The target is a PilT domain protein from Geodermatophilaceae: MRVLLDTHALVWAATTPERLGSGADVLADADVRLVSAVSIWELAIKQHLGKLSVGSDVRVWTRRVTSELVLDHLPVTADHAAAVEHLPDVHRDPFDRLLVAQAVAEGAVLLTADDRLTAYGDVVRLVG

The starting binder is an antibody Fv: VH: EVQLVESGGGLVQPGGSLRLSCAASEFIYDDEAMSWVRQAPGKGLEWVSVIAEGGNISYADSVKGRFTISRDNSKNTLYLQMNSLRAEDTGVYYCARDKHETMAYWGQGTLVTVSS VL: DIQMTQSPSSLSASVGDRVTITCQASQDVTYKLNWYQQKPGKAPKLLIFDAAELQTGVPSRFSASGSGTDFTFTISSLQPEDIATYYCHQDYGLLYTFGQGTRLEIK

Folding the sequences together gives this model.
Amino acid sequence: MRVLLDTHALVWAATTPERLGSGADVLADADVRLVSAVSIWELAIKQHLGKLSVGSDVRVWTRRVTSELVLDHLPVTADHAAAVEHLPDVHRDPFDRLLVAQAVAEGAVLLTADDRLTAYGDVVRLVG
Amino acid sequence: EVQLVESGGGLVQPGGSLRLSCAASEFIYDDEAMSWVRQAPGKGLEWVSVIAEGGNISYADSVKGRFTISRDNSKNTLYLQMNSLRAEDTGVYYCARDKHETMAYWGQGTLVTVSS
Amino acid sequence: DIQMTQSPSSLSASVGDRVTITCQASQDVTYKLNWYQQKPGKAPKLLIFDAAELQTGVPSRFSASGSGTDFTFTISSLQPEDIATYYCHQDYGLLYTFGQGTRLEIK
């Protein structure tokens, strides 16, 4: 199974994995664990605003966490971005919509704490 | 569902100190942002302070230097140490906890009265 | 600090009326604008977050829109239980501010 982490799932996996609940087993058993550039971008915005802190430079933190958790980087491609057009109008957050589109395109399950995203169906796995 | 209960309010003279507590009803391992919000009698809501995910802290200008927010995750408790209290600090003090990065869970409030 | 100005300060309307409250931020807050309801003697209740997202359990007659500096909150058909004071709130950064509130009454 291929797994894609959203921003909070990434931070929890790195800092407080008990918050993932059963998602920790899903992550541990995954064949491929993906982290999207979208999540890194969102983290950078939030840390700049003070809304979230990982305690170090985001690039440095990301490199360390990627190594420790054995994550593969997922860039945003034009096909990923274009796929957003075909998503149902479940909610407005452009970061989340792009992550869902990426999960569909990559044949991955998106791990998220955001229960609004479960309306996208089986592509989304609720954690937390 | 998380329930929040504030305590530590009371009557205090100007220049005095109080320590407010906000206890969560369930054990919580997370680091979600928590805030104090106050309301003077008959007035609107005024945000006081936040401790954000990851530990960043911010204060309203009106309390900066006098109030200190902290939390003890081992006790699921948020604190507000209020020093050098003034009459204008009188009001009901609410604690709030984030969901979806917005203050979604609120306690019932504790009354602080600063009066000679 | 980002100032939040609500209009009107008070409002009287009949059951079934459409009610509109506006909120203007002194600076761009993107979509980080929330709406709260407070009944006398009670804690505030979150109705809408991130400009337009309805909180779980909130009736669909409540809605909101806007981004940047200009935001609108609507009750499509006023009910008797909607008597309250309504506040907008911005949380763009870590210096939060509330609007002054709008007191809503049934006439």
């Amino acid at each position: 199974m291929r797994v894609l982490l959203d921003t909070h799932a990434l931070v929890w996996a790195a800092t407080t994995p008990e918050r993932l609940g059963s998602g920790a087993d899903v992550l541990a058993d995954a064949d491929v664990r993906l982290v999207s550039a979208v999540s890194i971008w969102e983290l950078a915005i939030k840390q700049h605003l003070g809304k979230l802190s990982v305690g170090s430079d985001v690039r440095v933190w990301t490199r360390r966490v990627t190594s420790e958790l054995v994550l593969d980087h997922l860039p945003v491609t034009a096909d990923h971005a274009a796929a957003v057009e075909h998503l149902p109008d479940v909610h407005r957050d452009p970061f989340d919509r792009l992550l869902v589109a990426q999960a569909v395109a990559e044949g991955a399950v998106l791990l998220t704490a955001d229960d609004r995203l479960t309306a996208y169906g089986d592509v989304v796995r609720l954690v937390g | 569902e998380v329930q929040l209960v504030e305590s530590g309010g009371g009557l205090v003279q100007p220049g005095g100190s109080l320590r407010l507590s906000c206890a969560a009803s369930e054990f919580i391992y997370d680091d979600e942002a928590m805030s104090w919000v106050r309301q003077a009698p008959g007035k609107g809501l005024e945000w006081v302070s936040v401790i954000a995910e990851g530990g960043n802290i911010s204060y309203a200008d009106s309390v900066k230097g006098r109030f200190t927010i902290s939390r003890d995750n081992s006790k699921n408790t948020l604190y507000l140490q209020m020093n050098s209290l003034r009459a204008e600090d009188t009001g009901v003090y609410y604690c709030a906890r984030d969901k979806h990065e917005t203050m979604a869970y609120w306690g019932q409030g504790t009354l602080v009265t600063v009066s000679s | 600090d980002i100032q939040m100005t609500q209009s009107p300060s008070s409002l009287s309307a009949s059951v079934g009326d459409r009610v509109t409250i506006t909120c203007q931020a002194s600076q761009d807050v993107t979509y980080k604008l929330n709406w709260y309801q407070q009944k006398p003697g009670k804690a505030p209740k979150l109705l809408i977050f991130d400009a337009a997202e309805l909180q779980t359990g909130v009736p669909s007659r409540f809605s909101a829109s806007g981004s940047g500096t200009d935001f609108t909150f609507t009750i499509s058909s006023l009910q008797p239980e909607d008597i309250a004071t309504y506040y907008c709130h911005q949380d763009y950064g870590l210096l939060y501010t509330f609007g002054q509130g709008t007191r809503l009454e049934i006439k």

The site spans helices and loops and is rich in basic side chains. At the start, the heavy chain (HC) meets target H8, E18 and R19 through CDR-H1 and CDR-H2, and K46 and D114 through CDR-H3. The light chain (LC) covers target R116, and both chains touch the stretch from L49 to S53. Binder residues carry HC or LC and are numbered sequentially along each chain; unprefixed residues are the target's.

All structures and effects on binding are computed predictions, not measurements. Each round makes one or more swaps in the reference, the best design so far.

Round 1 makes HC Y29S in CDR-H1 and LC L94P in CDR-L3. Computationally, this binder compares unfavorably with the reference. The serine trades ring packing on E18 for a hydrogen bond to R19, while the proline keeps G50 and K51 and adds L49. HC E53 also loses its backbone hydrogen bond with S53. Either swap could be responsible, and neither is kept.

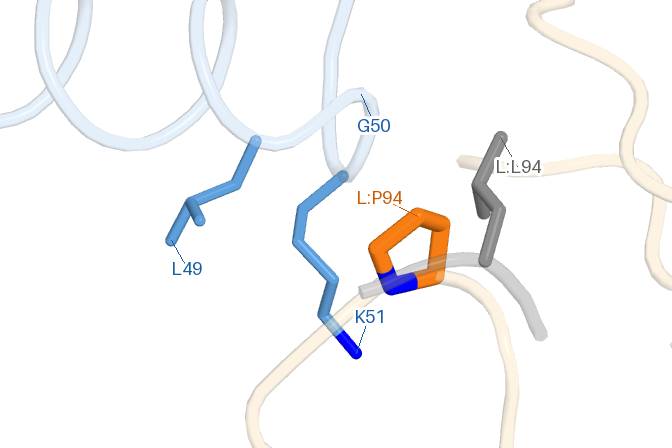
LC L94P beside L49, G50 and K51, with the old side chain gray, the new one orange and target residues blue. In every panel, a dashed line is a polar contact in that particular model; only those that persist from model to model count as bonds in the text.

Round 2 pairs HC E32D in CDR-H1 with LC D50E in CDR-L2, and predicted binding improves. The shorter HC D32 keeps the salt bridge to R19, and HC D31 replaces HC D30 as another partner for that arginine. The longer LC E50 reaches R116 to form a salt bridge, though it also approaches the like-charged D93. Better charge pairing may explain the gain, but the swaps' contributions cannot be separated. Both enter the reference.

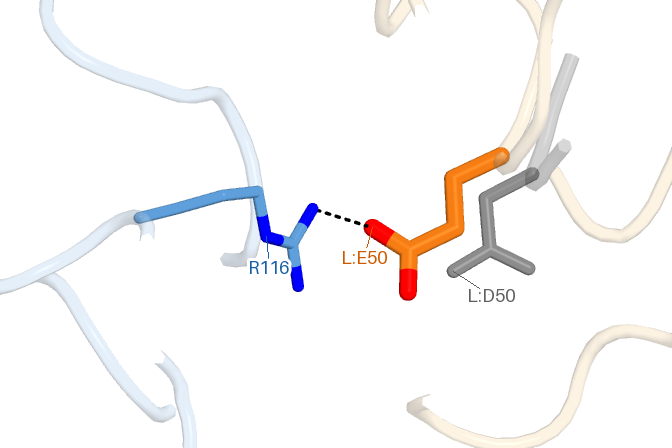
LC D50E beside target R116.

In round 3, as a result of LC Y92Q in CDR-L3, modelled affinity decreases. The tyrosine rests against L49, whereas glutamine only grazes L49 and K51. A broad ring probably covers the leucine better than a flexible polar chain can, and the tyrosine stays.

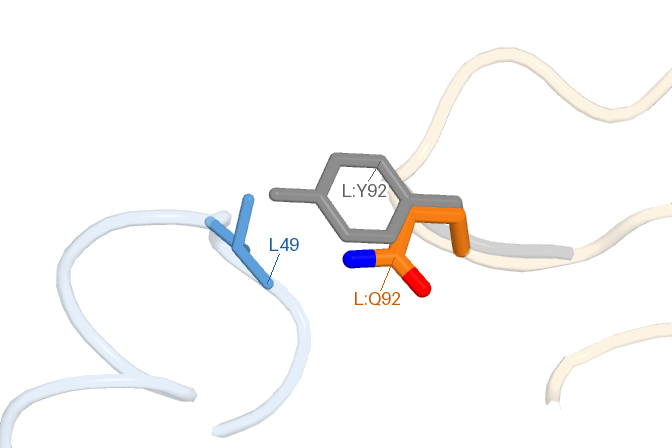
LC Y92Q next to target L49.

If the binder takes on round 4's HC Y29K, plus HC H100S and HC E101Q in CDR-H3, its engagement will likely be severely impaired. The old residues contact R19, D114 and K46, respectively. The variant cannot be placed reliably, so its contacts are unknown. On chemistry alone, putting a lysine near R19 and removing the acid paired with K46 both look costly. All three swaps are dropped.

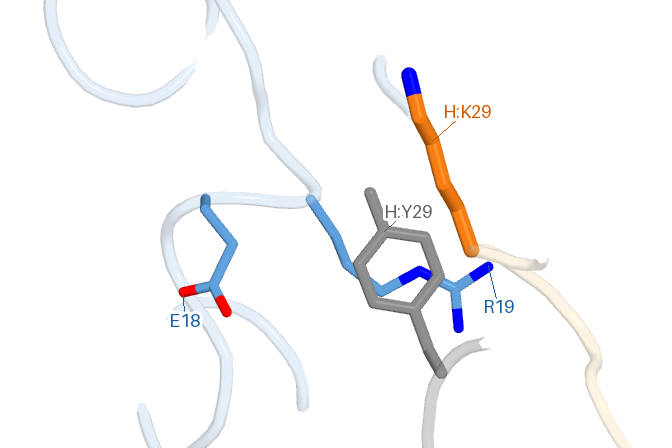
HC Y29K near E18 and R19, with the variant overlaid on the earlier design's pose.

Round 5 puts HC D31W in CDR-H1: likely a better binder than the reference. The aspartate makes a hydrogen bond to W12 and a salt bridge to R19. Tryptophan instead lies across V11, W12, T15, L52, S53 and V54, and hydrogen-bonds to T15. Burying this largely nonpolar surface between helix and loop apparently outweighs the lost salt bridge, particularly as HC D32 still pairs with R19. The swap is carried forward.

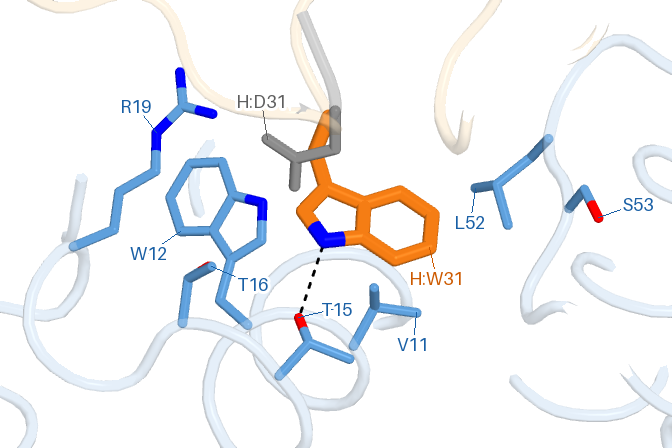
HC D31W among V11, W12, T15, T16, R19, L52 and S53.

Round 6 combines LC Y31W in CDR-L1 with LC Y92F, and the binder is computed to bind less well than the reference. LC position 31 stays marginal, brushing F95 instead of R92, and phenylalanine covers L49 as tyrosine does. These contacts do not explain the decline. Both tyrosines remain.

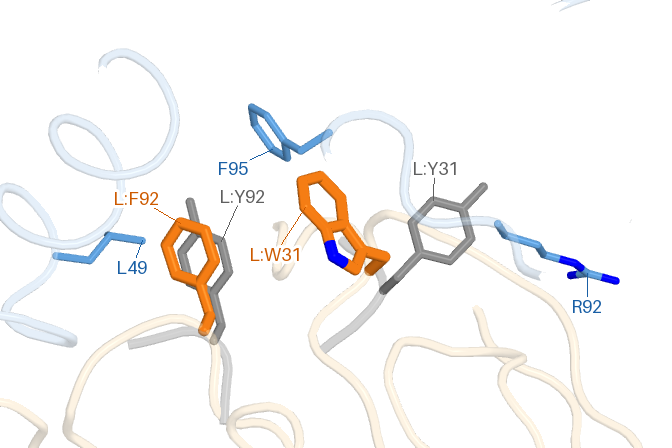
LC Y92F and LC Y31W with target L49, R92 and F95.

In round 7, with HC Y29D, the framework swap LC F49V and LC E50V, predicted binding worsens. HC D29 gains a salt bridge to R19, but the valines give up both the aromatic packing and a salt bridge at R116. Backbone hydrogen bonds from HC E53 and LC G93 to K51 also disappear. Together these losses plausibly exceed the gain, and the reference stands.

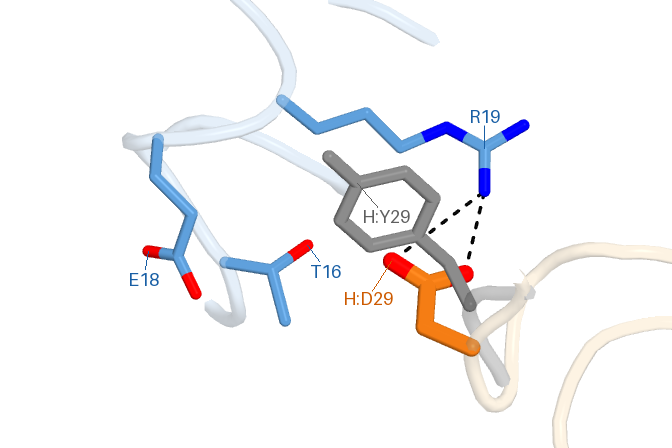
HC Y29D beside T16, E18 and R19.

Round 8 brings HC D32P, HC G54Y in CDR-H2 and LC Y31F, and expected affinity falls sharply as a result. Proline removes a salt bridge to R19, and LC F31 finds no lasting contact. Where the glycine only skims S53, HC Y54 reaches V11, W12 and L52, while HC W31 loses V11, W12 and its hydrogen bond to T15. The two rings may be competing for one surface. Nothing is kept.

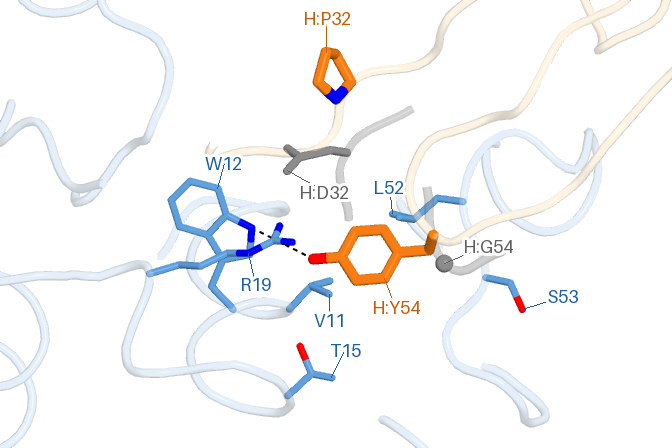
HC G54Y and HC D32P with V11, W12, T15, R19, L52 and S53.

If the binder adopts HC E53Y in CDR-H2 and LC Y92P, as in round 9, engagement will likely be much weaker. In the reference, HC E53 hydrogen-bonds to H8, lies against H8 and L52, and pairs its backbone with those of K51 and S53, while LC Y92 covers L49. No dependable arrangement emerges for the variant, so the loss cannot be traced to a contact. Both swaps are discarded.

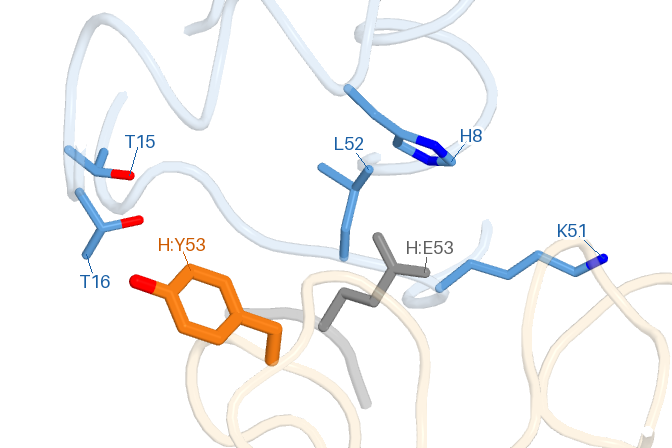
HC E53Y with H8, T15, T16, K51 and L52.

Round 10 has HC E53Y with LC F49Y: likely a poorer binder than the reference. HC Y53 touches V11 and L52 but lacks the glutamate's hydrogen bonds to H8 and K51, and HC W31 loses W12 and T15 while gaining a bond to H8. LC Y49 hydrogen-bonds to R116 in place of packing against it. Crowding of HC W31 is a possible cause, though the LC swap may contribute. The reference is unchanged.

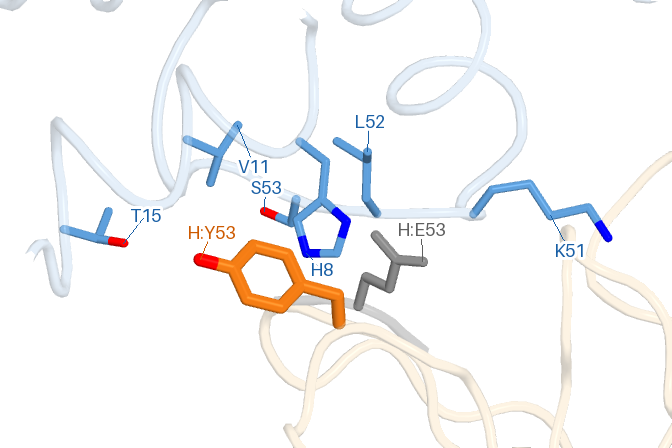
HC E53Y among H8, V11, T15, K51, L52 and S53.

Round 11 makes HC Y29W, LC E50D and, in CDR-L3, LC Y96Q. Computationally, this binder compares favorably with the reference. Tryptophan extends the tyrosine's contact with R19 to T16 and E18. The LC mostly sheds contacts: the restored LC D50 no longer bridges to R116, and LC Q96 lacks the tyrosine's hydrogen bond to K51. That lysine also loses LC G93 and LC L94 and now lies near the like-charged LC K32. Wider packing by HC W29 may drive the gain, perhaps helped by less repulsion from D93, but no swap is isolated. All three join the reference.

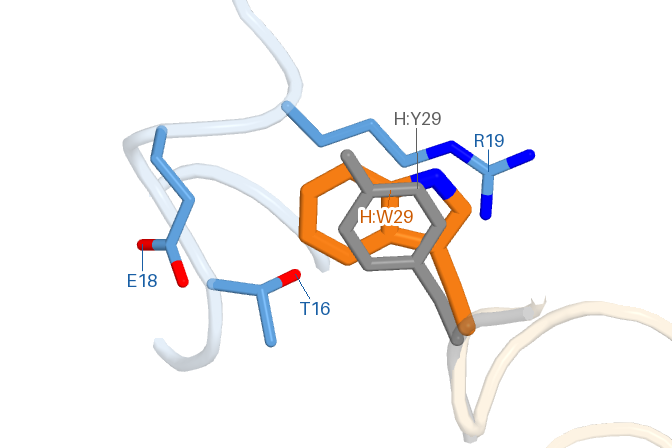
HC Y29W beside T16, E18 and R19.

With round 12's CDR-H2 swaps, HC E53Y and HC N56L, predicted binding worsens greatly. Leucine touches G50, L52 and S53 but cannot replace the asparagine's hydrogen bond to the G50 backbone. The tyrosine again gives up H8 for V11, and HC W31 again exchanges T15 for H8. Added nonpolar contact seems a poor substitute for these hydrogen bonds, and neither swap is retained.

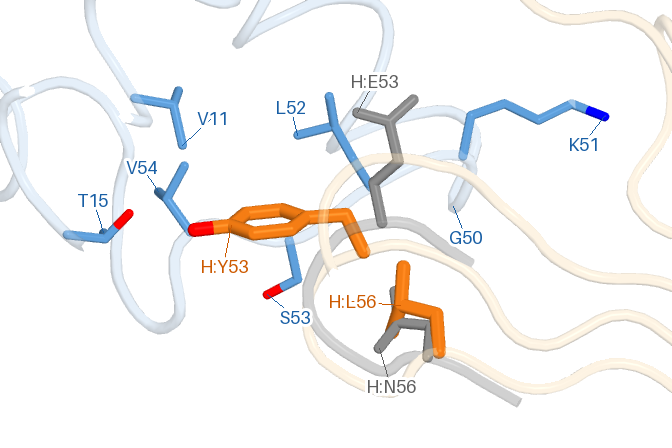
HC E53Y and HC N56L with V11, T15 and the loop from G50 to V54.

In round 13, as a result of LC E53M in CDR-L2, computed affinity decreases. The glutamate forms a salt bridge with R116 and a hydrogen bond to the R92 backbone. Methionine makes neither and settles against V90 and H91. New LC contacts with P94, R92 and K51 apparently do not compensate, which suggests that an acid suits this spot between arginines. LC E53 stays.

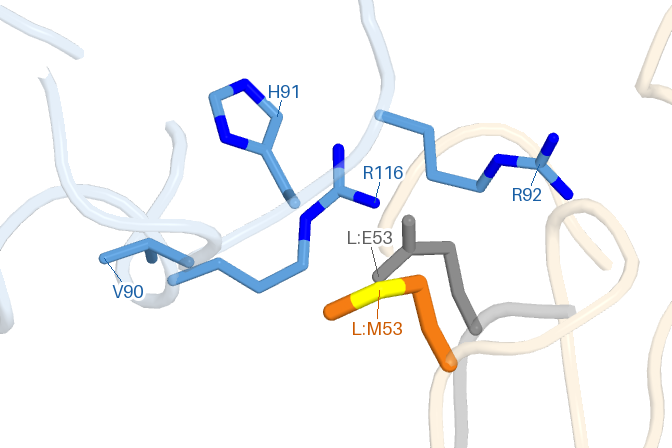
LC E53M with V90, H91, R92 and R116.

If the binder takes on LC L94Y in round 14, its engagement will likely be strongly impaired. The leucine sits against G50, and tyrosine adds packing and a backbone hydrogen bond with L49. Elsewhere, however, HC N56 loses its bond to G50 and LC E53 its salt bridge to R116. The larger ring may disturb how both chains sit, and it is not kept.

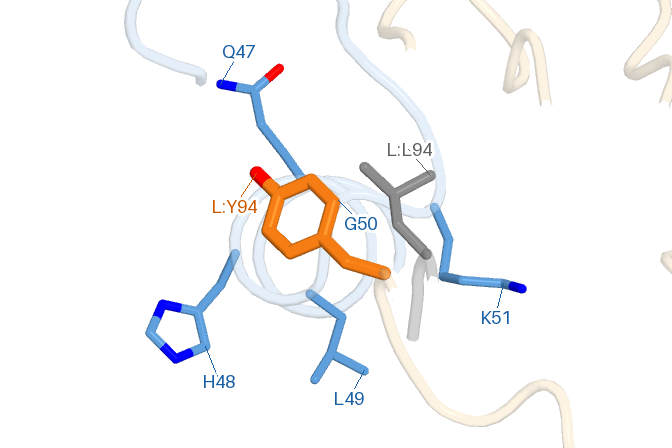
LC L94Y along the target stretch from Q47 to K51.

Round 15 is HC D32Q alone: likely a far poorer binder than the reference. The salt bridge to R19 becomes a hydrogen bond from a neutral amide, and HC W29 loses T16. Glutamate, similar in size to glutamine, does bridge to R19 in the starting design, so the missing charge is the probable cause. The aspartate is retained.

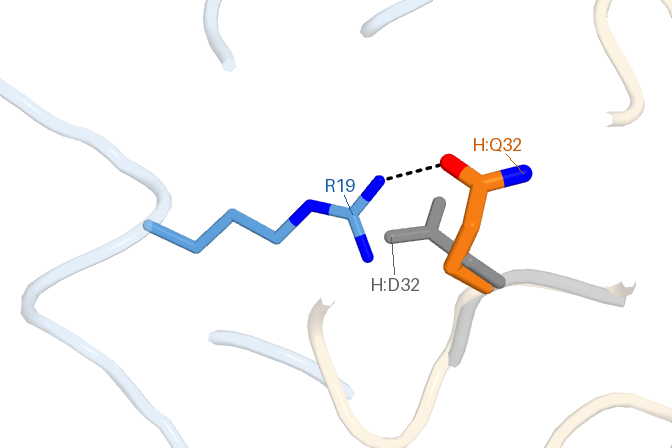
HC D32Q next to target R19.

Round 16 combines HC W29D, HC D32Y and HC E53Y, and in the computed comparison the binder falls well behind the reference. HC D29 pairs with R19 and contacts W12, but leaves T16 and E18. HC Y32 abandons R19 for H8, HC Y53 loses the bond to H8, and HC W31 comes off W12 and T15. Relocating the acid does not appear to rescue so much rearrangement, and the swaps are dropped.

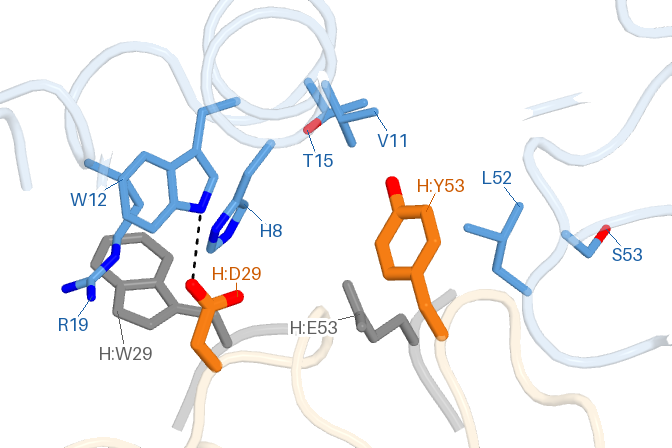
HC E53Y and HC W29D with H8, V11, W12, T15, R19, L52 and S53.

In round 17, with HC A52V and HC E53D in CDR-H2, predicted binding worsens markedly. Valine touches K51 as alanine does, but the aspartate pairs with R19 instead of holding H8 and the K51 to S53 loop. The binder shifts on the target, HC W29 loses T16 and E18, and HC W31 loses its bond to T15. Glutamate's extra reach may matter, although the bulkier valine could also cause the shift. Neither swap is kept.

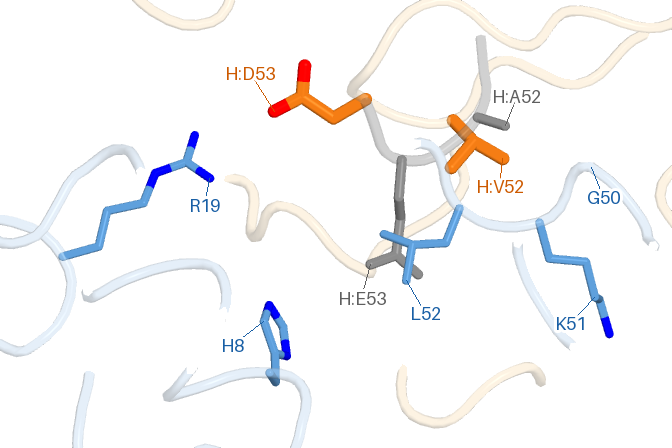
HC E53D and HC A52V with H8, R19, G50, K51 and L52.

The best design overall comes from round 11 and is predicted to bind far better than the start, with a confidently modelled interface. It carries HC Y29W, HC D31W, HC E32D and LC Y96Q, with LC position 50 back at its original aspartate.

Its sequence is: VH: EVQLVESGGGLVQPGGSLRLSCAASEFIWDWDAMSWVRQAPGKGLEWVSVIAEGGNISYADSVKGRFTISRDNSKNTLYLQMNSLRAEDTGVYYCARDKHETMAYWGQGTLVTVSS VL: DIQMTQSPSSLSASVGDRVTITCQASQDVTYKLNWYQQKPGKAPKLLIFDAAELQTGVPSRFSASGSGTDFTFTISSLQPEDIATYYCHQDYGLLQTFGQGTRLEIK

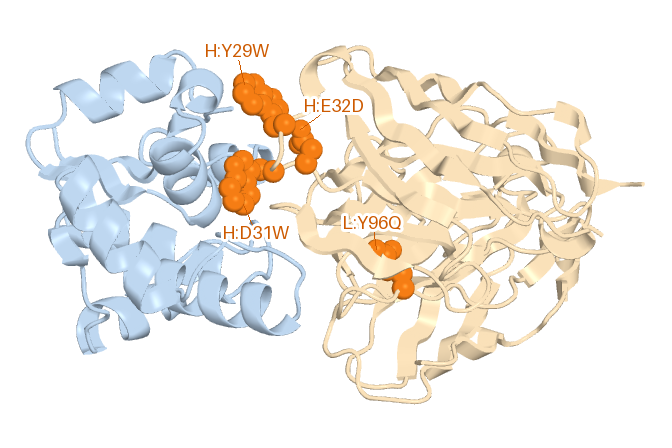
The whole final complex, with the target pale blue, the binder pale orange and side chains that differ from the start as orange spheres.

Against this target, the predictions favor large aromatics in CDR-H1 next to a well-placed acid. The clearest cases are tryptophan at HC 31, spanning V11, W12, T15 and the L52 to V54 loop, and aspartate at HC 32, paired with R19. Tryptophan at HC 29, glutamate at HC 53 for H8, asparagine at HC 56 for the G50 backbone and glutamate at HC 101 for K46 also look favorable, though that evidence comes from combined swaps. On the LC, the predictions favor glutamate at 53 between R92 and R116, tyrosine at 92 over L49 and leucine at 94 against G50, with less direct support for phenylalanine at 49 on R116.

They disfavor neutralizing the acids at HC 32 or LC 53, placing a bulky ring at LC 94, and adding tyrosine at HC 53 or HC 54, where it seems to unseat HC W31. A larger side chain is expected to help where it covers open surface and leaves its neighbors' hydrogen bonds intact.